The site on this tRNA-specific adenosine deaminase from Pseudomonadota posed a problem of mixed chemistry. Aromatic and aliphatic side chains lay beside acidic groups and exposed backbone, so a binder had to cover greasy surface without stranding polar atoms away from water.

The target sequence: MGINDAFWMAQAYEFALKAKEQGEVPVGAVLVADDNVTLLGQGWNQVIQTNDPCAHAELIAIRAAATRLHNYRLLNTTLYVTLEPCSMCAGALIHARIARLVFATRDFKAGAAGSVYNLLQGYPLNHQVQIDEGIMQQPCATLLADFFKNRR

The starting design, a helical minibinder of 85 residues: SEEEEARRLMKEIILNLNKIFIALFEEAEKLSDEELIEIYDKYMKKAKKYAKKLKNPELKELYEFKRRAAKRRFREVIEENARKQ

Every structure and binding outcome described here was computed rather than measured.

Trial 1 made the changes N18K and K66W, and predicted binding deteriorated sharply versus the starting design, the first incumbent. Binder N18 had hydrogen-bonded to the backbone of target A6 and F7, and binder K66 to target Q11 and the F7 backbone. In a shifted pose, the new lysine bonded to target N4 instead, while the tryptophan lay against target F7, W8 and Q11. Neither change could be blamed alone.

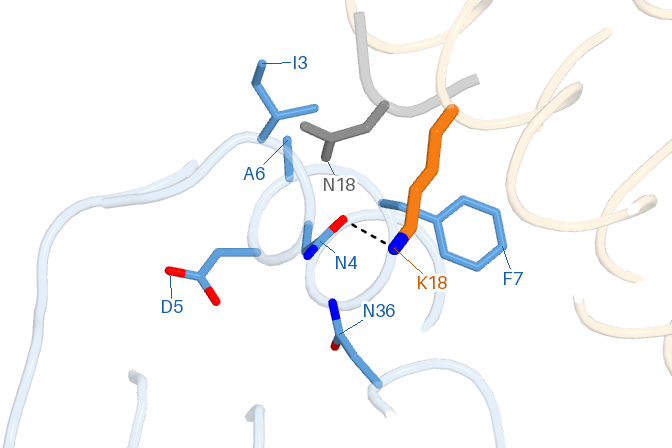
N18K near target N4, A6 and F7, with the old side chain gray, the new one orange and target residues blue. Dashes in these pictures mark polar contacts in a single prediction; a bond that most other predictions lack is treated as absent in the text.

In trial 2, F65I rendered the binder far less potent than the incumbent in the prediction. The ring on the binder's third helix had rested against target Q11 and E14, whereas isoleucine found no steady contact. A shorter, branched side chain probably could not reach that surface.

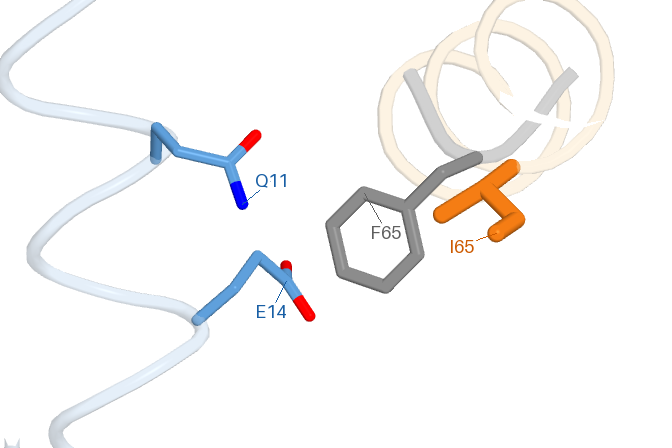
F65I beside target Q11 and E14.

The binder bearing F25M, in trial 3, was expected to stick far worse than the incumbent. On the first helix, binder F25 had nestled against target Y13, M136 and P139, and with methionine the binder could not be placed reliably. A flexible chain seemed a poor substitute for a rigid ring, despite being hydrophobic.

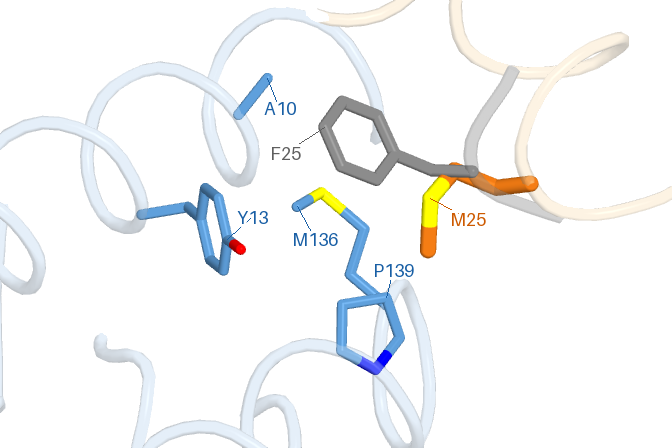
F25M laid onto the earlier design's pose, with target Y13, M136 and P139.

Trial 4 combined K11R, I22V and E29D, and predicted binding moved upward, so all three were carried into a new incumbent. Arginine leaned on target V37 as lysine had, binder position 22 still only grazed target A6, and binder position 29 remained without a steady partner. The contacts did not explain the gain.

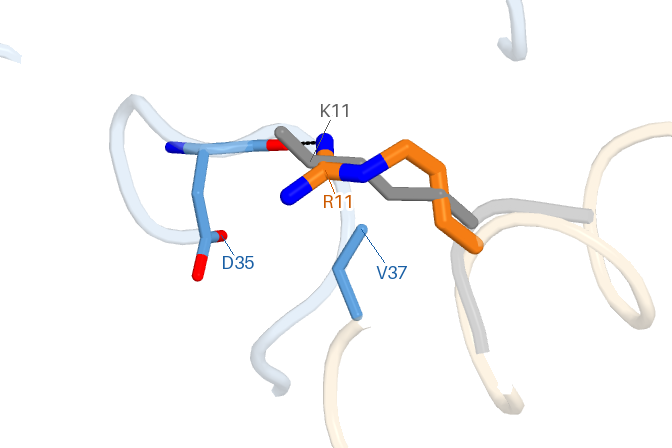
K11R beside target D35 and V37.

Incorporating L15T, E26Y and R72K in trial 5 greatly reduced predicted affinity relative to the incumbent. Binder L15 had merely brushed target N4, but binder E26 had lain against target I135 and hydrogen-bonded to the M136 backbone, and binder R72 had formed a salt bridge with target E14. No dependable pose remained. Disturbing either polar pairing could have been responsible.

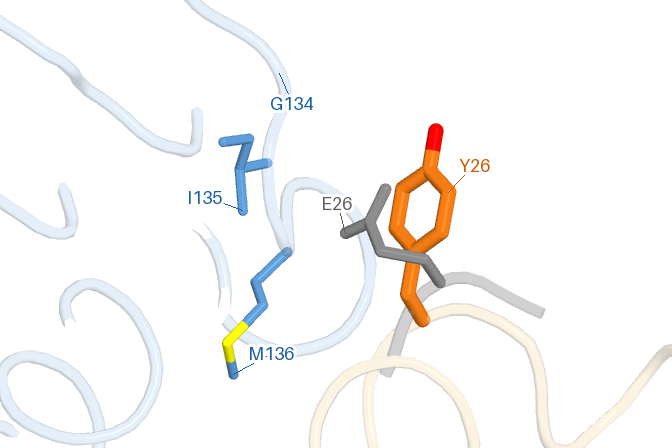
E26Y beside target G134, I135 and M136.

With E26W alone, in trial 6, modelled binding fell far below the incumbent's, and the binder's placement became uncertain. A carboxylate can accept a hydrogen bond from backbone, whereas an indole cannot take that role. Extra hydrophobic bulk near target I135 apparently did not replace the bond to target M136.

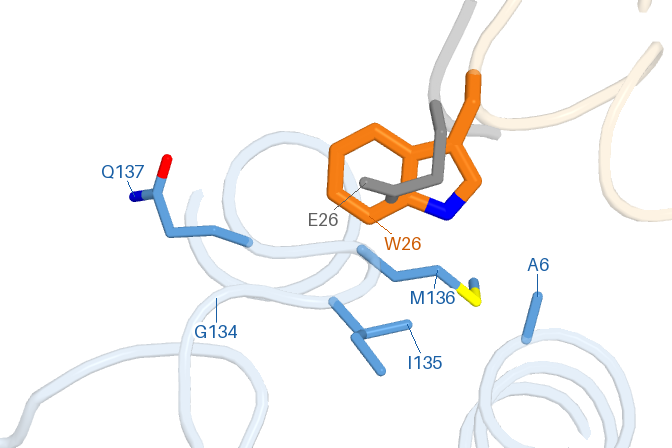
E26W beside target I135, M136 and Q137.

In trial 7, N18I and A69N left the binder much less potent than the incumbent, as computed. Binder N18 had bonded to the backbone of target I3, A6 and F7, and binder A69 had touched target E14, but the variant had no reliable pose. Isoleucine's lack of a polar group was a plausible cause, though this trial did not separate the changes.

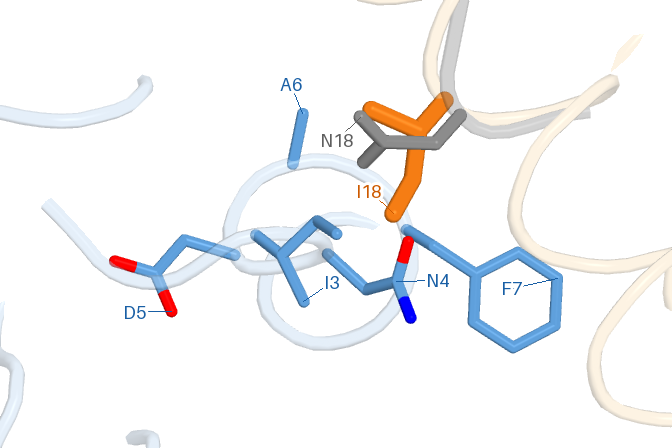
N18I laid onto the earlier design's pose, with target I3, A6 and F7.

Carrying L17H and F65L, the binder of trial 8 was predicted to hold on far more weakly than the incumbent. Binder L17 had covered target F7, and binder F65 had met target Q11 and E14. Afterwards no trustworthy arrangement emerged. Putting a polar group beside the target's ring and removing the binder's own ring may both have hurt.

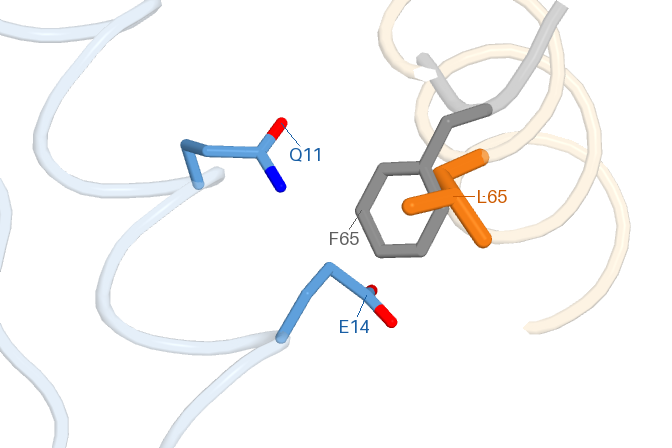
F65L beside target Q11 and E14.

For F65V and A69T in trial 9, the direction of predicted binding was steeply downward from the incumbent. Threonine kept alanine's contact with target E14 and added a hydrogen bond to it, but valine scarcely reached target Q11. As with isoleucine earlier, the missing ring was the likely cost.

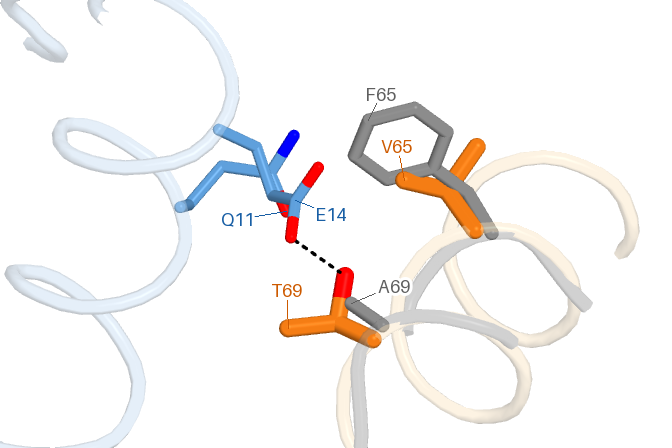
F65V and A69T beside target Q11 and E14.

Introducing R7K and V22I in trial 10 boosted predicted affinity, and this variant became the incumbent. Lysine preserved the salt bridge to target D35, without arginine's contact with target V37 in this model. Binder position 22 returned to its original isoleucine and still only skimmed target A6. Nothing in these contacts accounted for the improvement.

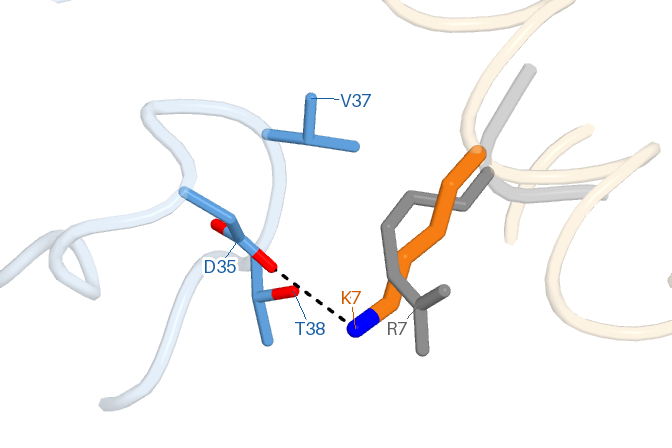
R7K beside target D35, V37 and T38.

Trial 11 brought M10A, L15E and E26F, and computed binding worsened greatly against the incumbent. Binder M10 had rested on target V37, binder L15 had grazed target I3 and N4, and binder E26 had bonded to the target M136 backbone. The variant could not be positioned with confidence. That echoed the other aromatic replacements of E26, although the accompanying changes may have contributed.

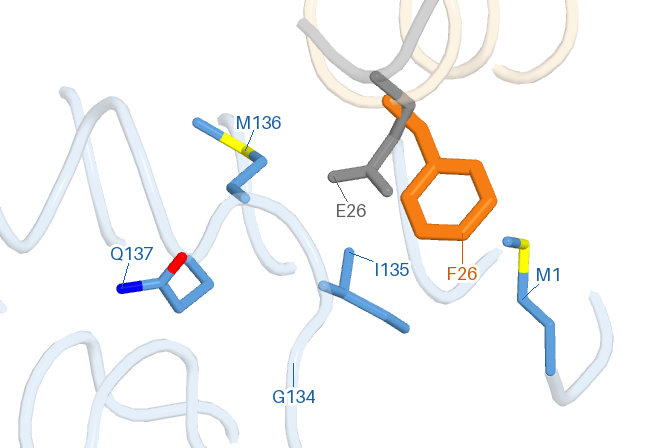
E26F beside target I135, M136 and Q137.

In trial 12, E26A made the binder far less potent than the incumbent, according to the prediction. Alanine retained neither the packing against target I135 nor the bond to target M136. Since a small residue failed as the large ones had, the loss of glutamate's own interactions seemed a better explanation than crowding.

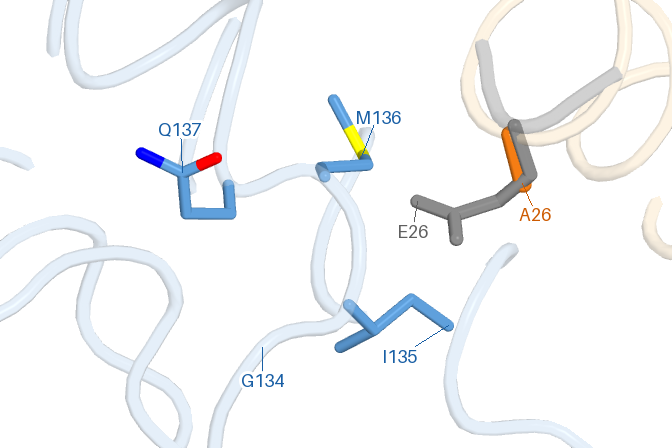
E26A beside target I135 and M136.

The binder with N18G and F25D, in trial 13, was expected to adhere much more poorly than the incumbent. Glycine gave up the bonds to the backbone of target I3, A6 and F7, while aspartate touched target M136 but no longer Y13 or P139. New contacts, from binder I14 to target W8 and from binder K19 and I22 to target I3, evidently did not compensate.

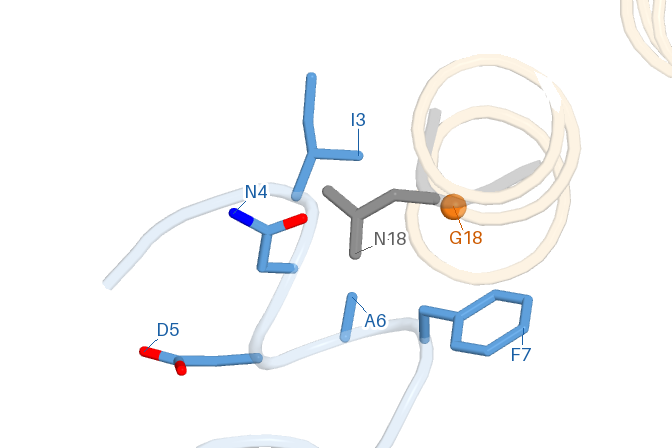
N18G beside target I3, A6 and F7.

Trial 14 tested K66A, and predicted binding went upward, making this the incumbent. Alanine surrendered lysine's hydrogen bonds to target Q11 and the F7 backbone but stayed against F7. Elsewhere, binder I14, F25 and F65 gained contacts with target W8, A10 and F15, respectively. The small side chain may have let both helices settle more closely, while avoiding the cost of partly burying a charge.

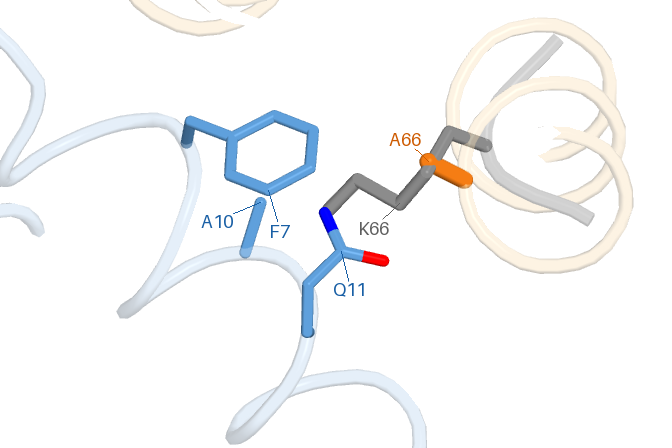
K66A beside target F7, A10 and Q11.

Incorporating A69N in trial 15 left predicted affinity about the same, and the incumbent stayed. Asparagine maintained the contact with target E14 and added a hydrogen bond to target Q11, which perhaps only repaid the cost of shedding water. This tolerance pointed toward N18I as the problem in trial 7, although the surrounding sequence had since changed.

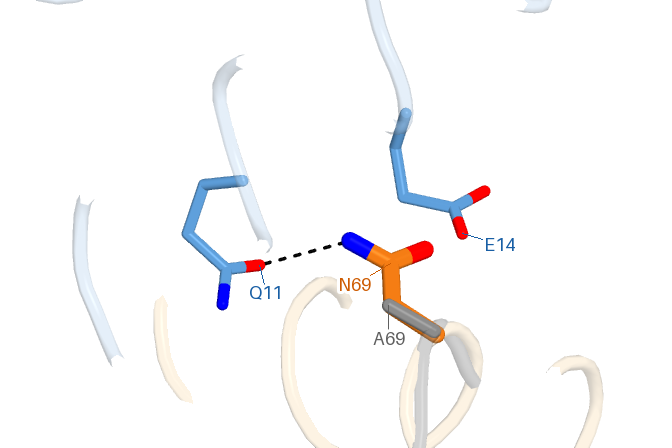
A69N beside target Q11 and E14.

With F21Y, F25A and A69M in trial 16, modelled binding deteriorated severely versus the incumbent. Tyrosine kept the contacts with target A6, F7 and A10, and methionine reached target A10 as well as E14. Alanine, however, only brushed target M136, where the ring had also spanned A10, Y13 and P139. Binder E26 lost its hold on target I135 and M136, and binder R72 its packing against target E14. Removing the ring may have loosened its neighbour, though that change was not isolated.

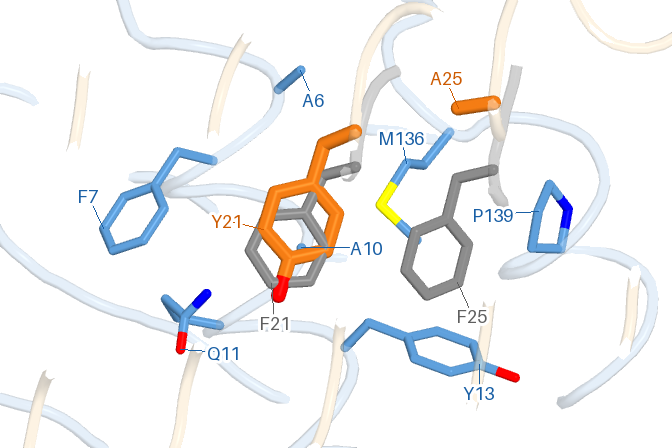
F21Y and F25A among target F7, A10, Y13, M136 and P139.

The binder bearing L62V, in trial 17, was predicted to stick about as well as the incumbent, which was retained. Valine lay against target W8 and L39 just as leucine had, suggesting that this patch accepted either aliphatic shape.

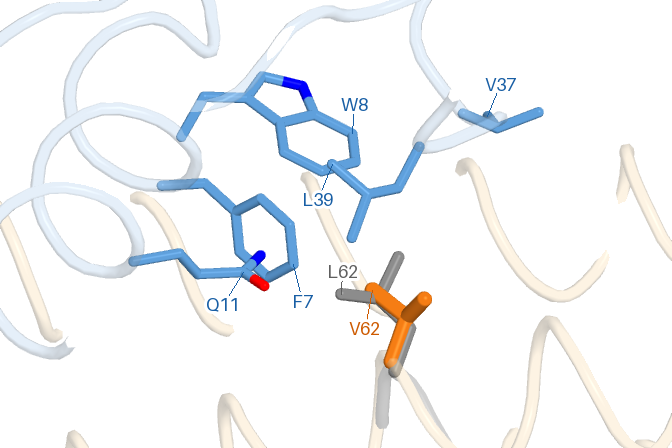
L62V beside target W8 and L39.

The best design overall came from trial 14. It differed from the start by R7K, K11R, E29D and K66A, had a confidently modelled interface and was predicted to bind far better.

Its sequence: SEEEEAKRLMREIILNLNKIFIALFEEADKLSDEELIEIYDKYMKKAKKYAKKLKNPELKELYEFARRAAKRRFREVIEENARKQ

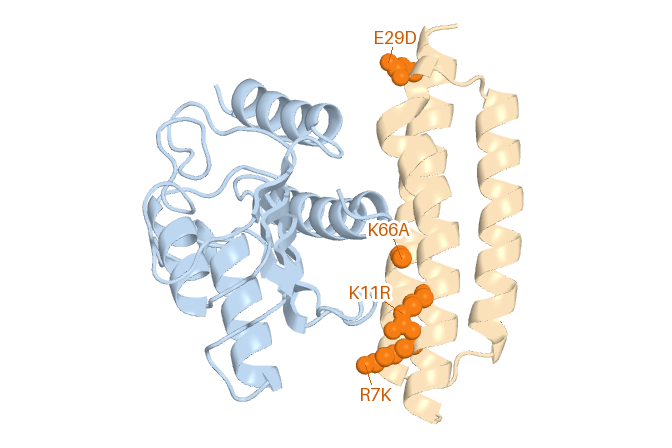
The final complex, with the target pale blue, the binder pale orange and side chains that differ from the start as orange spheres.

The predictions favored a binder that surrounded target F7 with the hydrophobic side chains of I14, L17 and F21, and kept phenylalanine at binder positions 25 and 65, facing the target's Y13 and Q11 regions respectively. They also favored polar groups matched to target backbone: glutamate at binder position 26 and, less certainly because it was never changed alone, asparagine at 18. Binder K7, E58 and R72 added salt bridges to target D35, R68 and E14, while binder M10 and R11 covered target V37.

Within the binder, alanine was preferred to lysine at position 66, whereas 62 tolerated valine and 69 asparagine. The changes to avoid were replacing F25 or F65 with non-aromatic residues, trading E26 for alanine or an aromatic, and probably removing the N18 amide. An additional hydrogen bond was not in itself a reason to expect tighter binding.